The target is a bacterial protein containing a DUF4186 domain. Its binding site is formed by helices and loops that present aromatic, basic and cysteine side chains.

Target sequence: MNSLFPDLFDEGKTPEAPAAAQPTPEYDLTDLFERLSHSPFRSRFRLKPADIAYIREKGMDTIRQHAADFVRKRLAPAVIPNDGKQTPMRGHPVFIAQHATGCCCRGCFAKWHHIPAGRPLTPEEQRYAVSVLMKWIEQFT

Starting minibinder, 64 residues: REISQADMHRLHQLGDRGEYRAGQREVDRLMRKYARILSPEELRRAYAELEFFRELFREAEAAQ

In silico complex, binder last:
């Protein structure tokens, strides 16, 4: 080991901010949300007062965990079963967010997020989807 | 469960394409389709979702 080894451990690699300090900032969602705002269809989805109350009761960390679970189970699989469950319109704020942001099915996900159907979502793509859902939900809290 | 994923995706495609009158007609078609298939309780839930889409399409059309 020589004097260059400390540089390899030093600032050159610390572009990685502490995870606790930056829950979602690695994704630039500005363009996506601008495009969504220009869609008369997508821009009409809203959280209702009951949805907002549910979020406040459970807390955003819990809602994020629910979003991650829904993405893993309902969006990430490569194949959506015939006559399988679609993303519901009600029952959870995350479901509404999925419809509002094009995370409701893999066809919409490909269109709005440019992540192709036909294969499982990677863990990174799942984290991306969760970040989109949480950003949309945060607009109402 | 009540409305198939394919039917729901078609409604999303019509909305994303701005085909709001076609979307309203598709809601009508789906209401007739599911009236022949679902139990009364299931149909009530499906109609609530389909009416939500009809309202979205009407509002989006009016905003153009």
């Amino acid at each position: 080991m020589n004097s260059l080894f400390p540089d390899l451990f030093d600032e050159g690699k610390t572009p990685e901010a502490p995870a606790a300090a930056q829950p979602t900032p690695e994704y630039d969602l500005t363009d996506l949300f601008e495009r969504l705002s220009h869609s008369p269809f997508r821009s009409r989805f809203r959280l209702k007062p009951a949805d907002i109350a549910y979020i406040r009761e459970k807390g955003m960390d819990t809602i994020r965990q629910h979003a991650a679970d829904f993405v893993r189970k309902r969006l990430a699989p490569a194949v959506i079963p015939n006559d399988g469950k679609q993303t519901p319109m009600r029952g959870h704020p995350v479901f509404i967010a999925q419809h509002a942001t094009g995370c409701c099915c893999r066809g919409c996900f490909a269109k709005w997020h440019h992540i192709p159907a036909g294969r499982p979502l990677t863990p990174e793509e799942q984290r991306y989807a969760v970040s989109v859902l949480m950003k949309w939900i945060e607009q109402f809290t | 469960r009540e409305i198939s994923q394919a039917d729901m995706h078609r409604l999303h495609q019509l909305g994303d394409r701005g085909e709001y009158r076609a979307g309203q007609r598709e809601v009508d078609r789906l209401m007739r389709k599911y009236a022949r298939i679902l139990s009364p309780e299931e149909l009530r839930r499906a109609y609530a979702e389909l009416e939500f889409f009809r309202e979205l399409f009407r509002e989006a059309e009016a905003a153009q």

At the outset, the binder's first helix lies against target H99, C104, C108, R42 and W112, while its third helix meets target F41, R44 and F45. Every structure and binding outcome here is a computer prediction, and none has been measured. Each mutant carries one edit and is compared with the baseline, the best design up to that point.

## Mutant 1: H12->N

In helix 1, H12->N is predicted to be advantageous. The histidine rests against target F41, C104 and C108 and hydrogen-bonds to H99. Asparagine keeps that bond and adds one to target R42, suggesting that a compact amide suits the space between these polar partners. N12 joins the baseline.

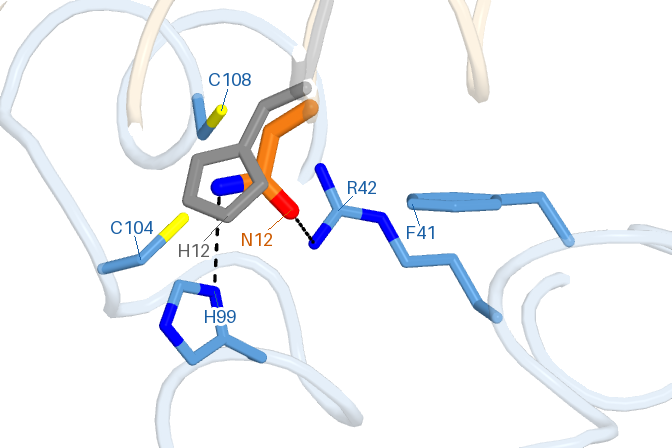
H12->N, with the old side chain in gray, the new one in orange, and target F41, R42, H99, C104 and C108 in blue. These views use one predicted model apiece and draw its polar contacts as dashes; the text follows the consensus of the predictions, so the two can differ.

## Mutant 2: D16->S

One turn along the helix, D16->S is expected to hurt badly. Aspartate forms a salt bridge with target R42 and a hydrogen bond with W112. Serine still hydrogen-bonds to R42, but gives up the charge pairing and the W112 bond, which probably explains the cost.

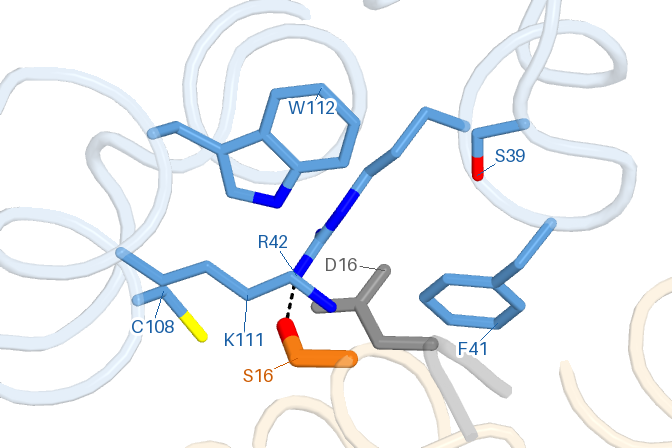
D16->S beside target R42, K111 and W112.

## Mutant 3: E49->L

The helix 3 edit E49->L comes out ahead in the prediction. Both side chains touch target F95, but leucine is plausibly a better neighbour for a nonpolar ring than a carboxylate that prefers water. Contacts also change elsewhere, with binder F52 now reaching target I96. L49 is carried forward.

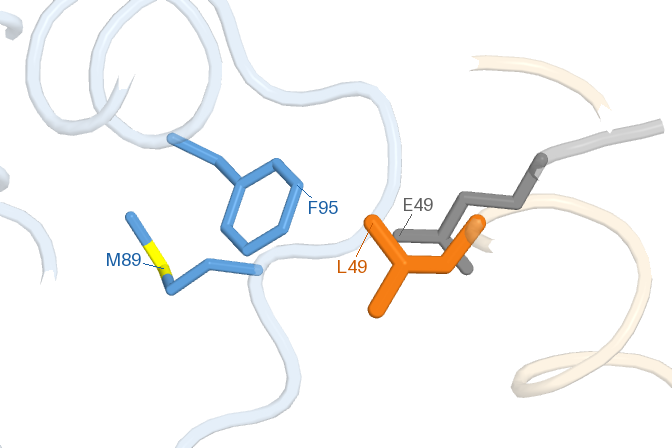
E49->L with target M89 and F95.

## Mutant 4: D16->R

Reversing a charge with D16->R is predicted to be severely damaging. In the baseline, aspartate pairs with target R42 and K111 and hydrogen-bonds to W112. The mutant cannot be placed reliably on the target, so repulsion between arginine and those basic residues is only an inference.

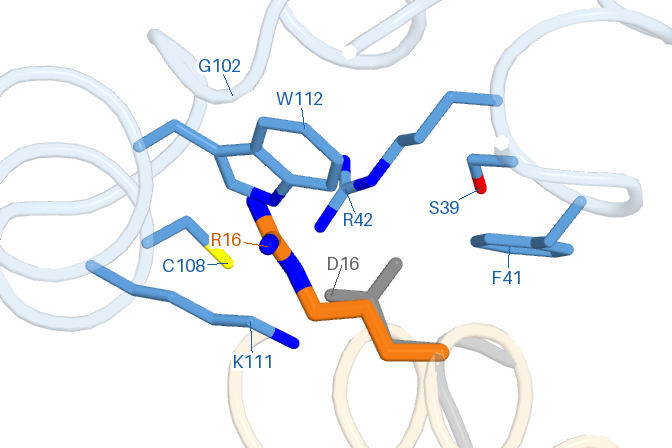
D16->R, overlaid on the baseline pose, near target R42, K111 and W112.

## Mutant 5: N12->Y

N12->Y falls far behind in the prediction. Tyrosine keeps the hydrogen bond to target H99 and spreads across F41, C104 and C108, but lacks asparagine's bond to R42. The binder shifts, perhaps to make room for the ring, and salt bridges from binder E2 to target R74 and from binder D16 to target K111 disappear.

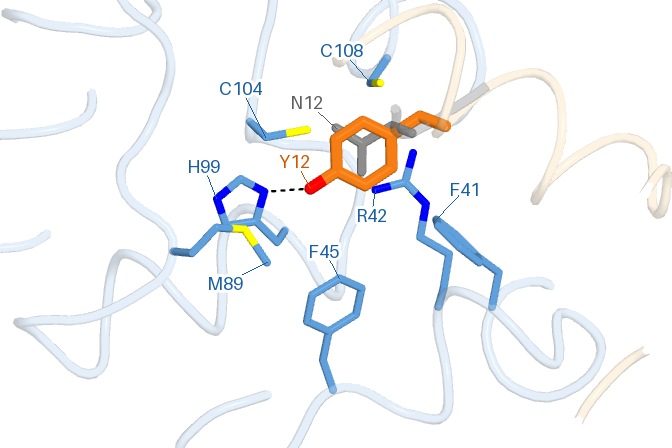
N12->Y among target F41, R42, H99, C104 and C108.

## Mutant 6: L56->I

On helix 3, L56->I is expected to help. Leucine lies against target R44 and F45, and isoleucine reaches F41 as well. Branching closer to the backbone appears to fit this aromatic patch better, and binder A60 also gains contact with target P40. The baseline takes up I56.

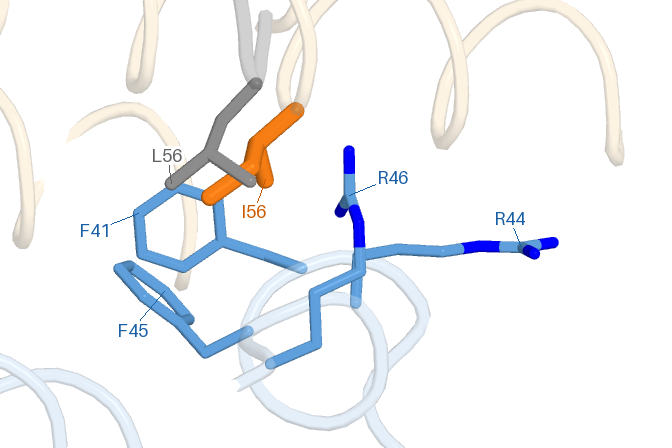
L56->I against target F41, R44 and F45.

## Mutant 7: F52->M

F52->M, also in helix 3, is predicted to be beneficial. Phenylalanine touches target F45 and I96, whereas methionine retains only F45, and a salt bridge from binder E59 to target R46 is lost. The contacts do not explain the gain, though a flexible side chain may settle more easily here. M52 is kept.

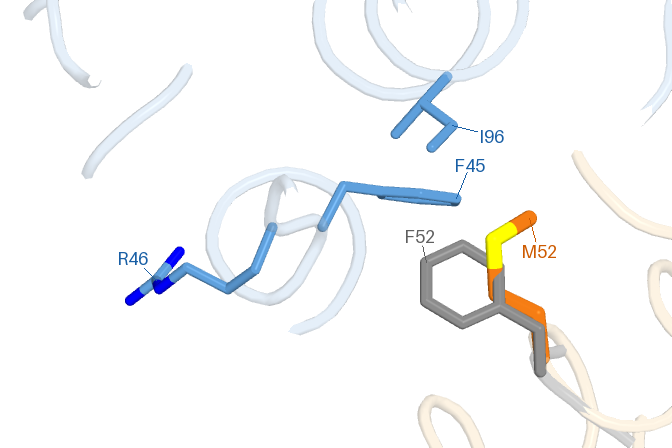
F52->M near target F45, R46 and I96.

## Mutant 8: N12->Y

Repeated on the baseline that now carries I56 and M52, N12->Y is predicted to be neutral. Tyrosine again bonds to target H99 but not R42, this time lying along C104, C105 and C108. The contrast with mutant 5 suggests that the ring's cost depends on the surrounding interface. N12 stays.

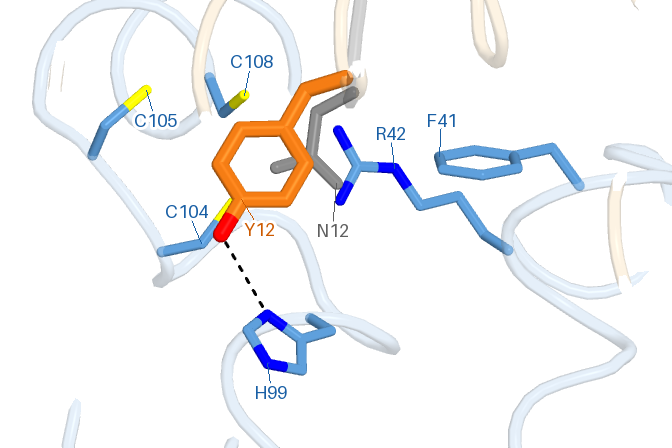
N12->Y with target H99, C104, C105 and C108.

## Mutant 9: H9->N

The helix 1 edit H9->N comes out level in the prediction. Histidine touches target C105 and G107, and asparagine only C105. Nearby, binder Q5 trades packing against target D83 for a hydrogen bond to the backbone of target C104, so the changes may offset one another. The baseline retains H9.

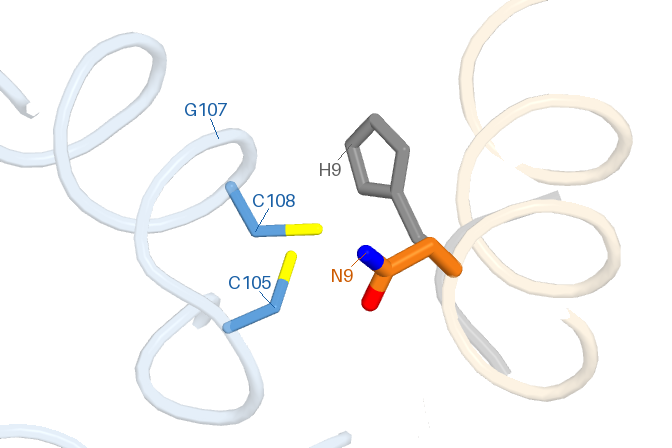
H9->N beside target C105, G107 and C108.

## Mutant 10: A48->M

A48->M is expected to make no real difference. Neither side chain makes lasting contact with the target from this helix 3 position, so the added hydrophobic surface presumably goes unused. The edit is not adopted.

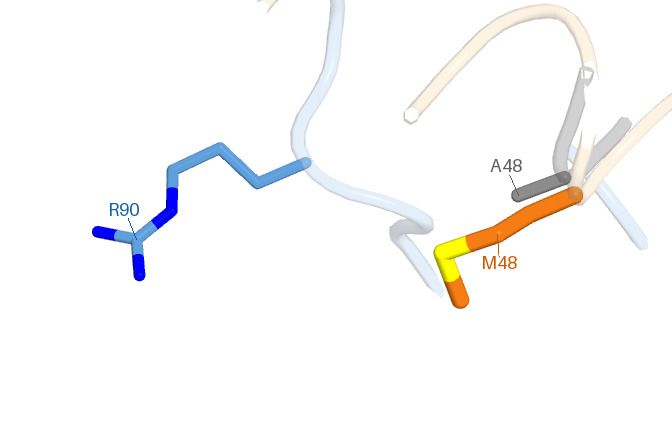
A48->M and target R90.

## Mutant 11: I56->E

I56->E is predicted to be strongly deleterious. Glutamate stays against target R44 and F45 but loses isoleucine's contact with F41, and binder E2 loses its salt bridge to target R74. Placing a charge on the aromatic patch probably costs more than a new salt bridge between binder E59 and target R44 repays.

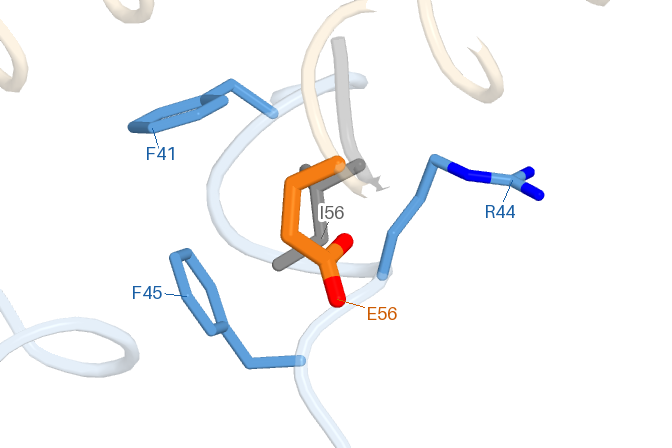
I56->E facing target F41, R44 and F45.

## Mutant 12: F53->V

With F53->V in helix 3, the design comes out behind in the prediction. Phenylalanine spans target F41, F45 and H99, while valine reaches only F45. The smaller residue likely leaves a gap among these rings, and binder N12 also loses its hydrogen bond to target R42.

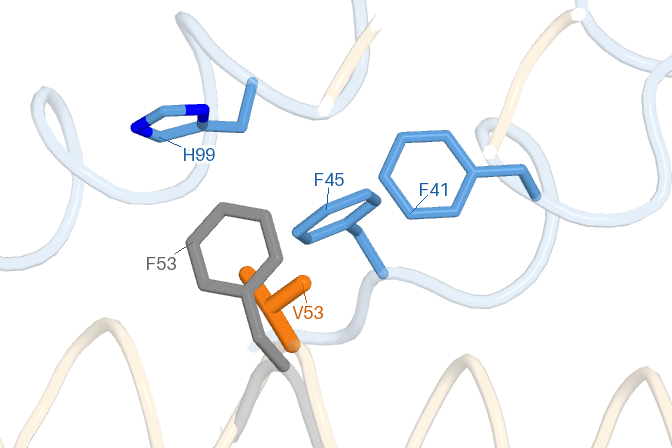
F53->V among target F41, F45 and H99.

## Mutant 13: N12->F

N12->F is expected to hurt greatly. The ring touches target F41, R42, H99, C104 and C108 but makes neither of asparagine's hydrogen bonds, and binder E2 and Q5 lose backbone bonds to the target. Tyrosine is tolerated on this same baseline, which suggests that its hydroxyl bond to H99 helps, although mutant 5 shows that this bond is not always enough.

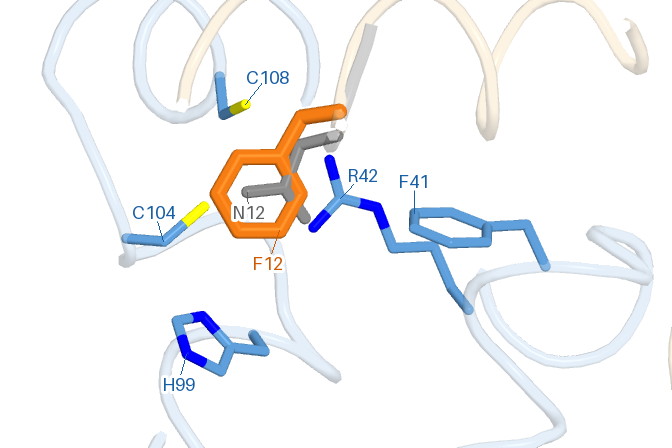
N12->F with target F41, R42, H99, C104 and C108.

## Mutant 14: R45->M

In helix 3, R45->M is predicted to be tolerated, without gain. Methionine preserves arginine's contact with target P88 and adds one with R90. A positive charge therefore seems dispensable here, but the baseline keeps R45.

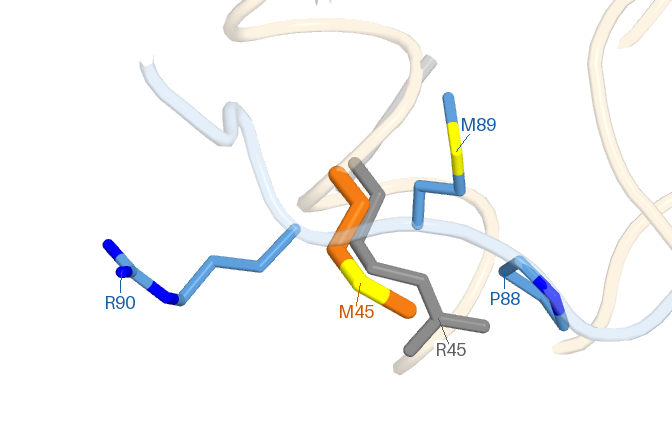
R45->M alongside target P88, M89 and R90.

## Mutant 15: D16->E

Lengthening the acid with D16->E is predicted to be damaging. Glutamate maintains the salt bridge to target R42 and the hydrogen bond to W112, and even pairs with K111. However, binder Q5, H9 and N12 lose packing against target D83, G107 and R42, respectively. The extra methylene may disturb the seating of helix 1.

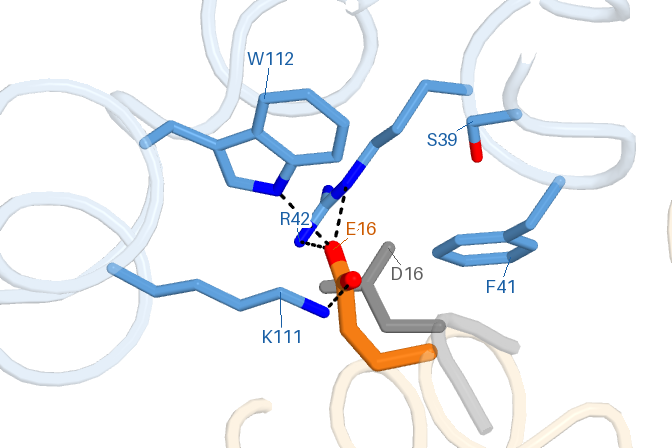
D16->E near target R42, K111 and W112.

## Mutant 16: E2->S

E2->S, in the binder's N-terminal loop, is expected neither to help nor to hurt. Glutamate forms a salt bridge with target R74 and a backbone hydrogen bond with G84, whereas serine merely grazes target Q86 and T87. These loop interactions apparently contribute little on balance. E2 remains.

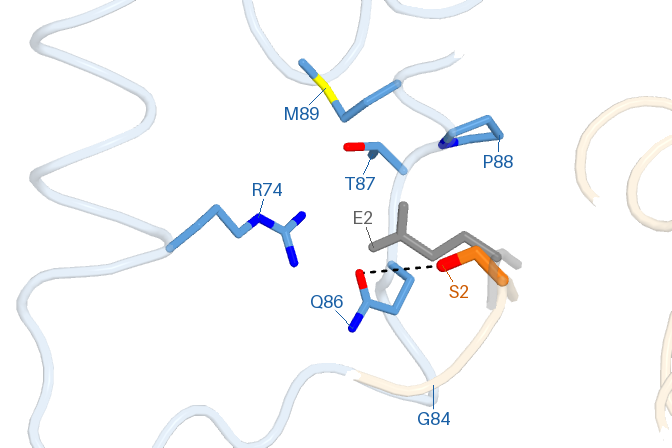
E2->S with target R74, G84, Q86 and T87.

## Mutant 17: Y20->R

The helix 2 edit Y20->R comes out far behind in the prediction. Tyrosine only brushes target P40 and F41, and arginine just P40, so the contacts do not account for so large an effect. An added positive charge near a basic site is one possible cause.

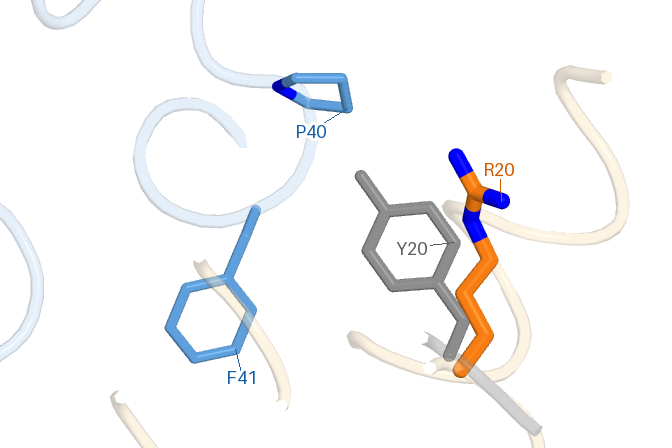
Y20->R beside target P40 and F41.

## Mutant 18: I56->M

I56->M is predicted to be highly damaging. Methionine touches target F41, R44 and F45 just as isoleucine does, so the local contacts offer no explanation. Far away, binder E2 and Q5 lose contacts with target G84 and D83, hinting that side-chain shape here influences how the whole binder sits.

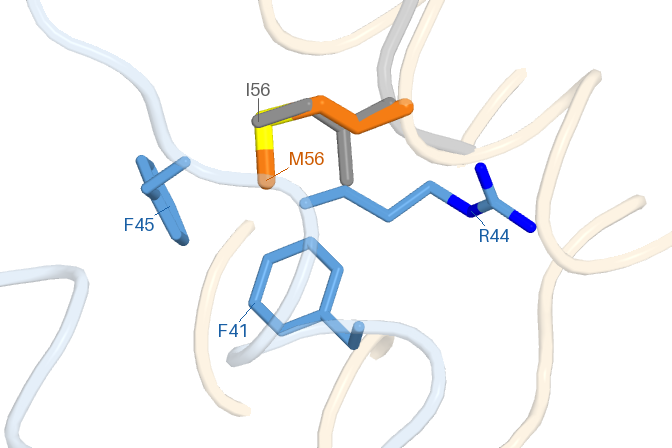
I56->M against target F41, R44 and F45.

## The resulting design

The best design combines H12->N, E49->L, L56->I and F52->M. It comes out far ahead of the starting design in the prediction, and its interface is modelled with confidence.

Final sequence: REISQADMHRLNQLGDRGEYRAGQREVDRLMRKYARILSPEELRRAYALLEMFREIFREAEAAQ

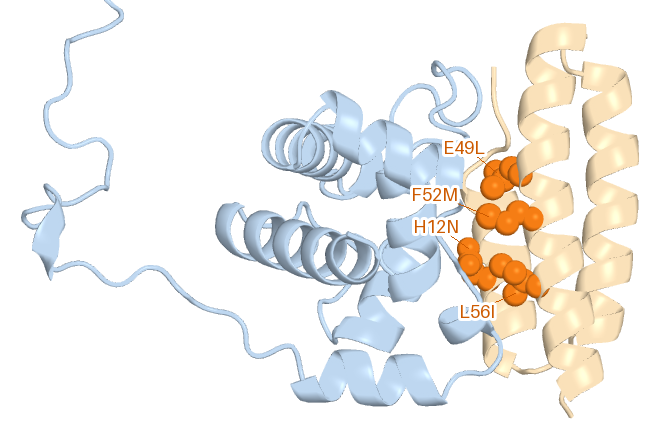
The final complex, with the target in pale blue, the binder in pale orange and the side chains that differ from the start as orange spheres.

## What the target asks of a binder

On binder helix 1, the predictions favor short, well-matched polar side chains. Asparagine at 12 hydrogen-bonds to target R42 and H99, and aspartate at 16 engages target R42 and W112. Aromatic rings at 12 at best match asparagine and can be very costly. At 16, a longer acid is disfavored, and serine or arginine much more so.

On binder helix 3, they favor nonpolar side chains of particular shapes: leucine at 49 against target F95, methionine at 52 against target F45, and phenylalanine at 53 and isoleucine at 56 across target F41 and F45. Valine at 53 and glutamate or methionine at 56 are best avoided, as is arginine in place of Y20 on helix 2. Binder positions 2, 9, 45 and 48 accept the edits tried with little predicted change. Throughout, predicted binding appears to depend more on matching shape and chemistry at the central positions than on simply adding contacts.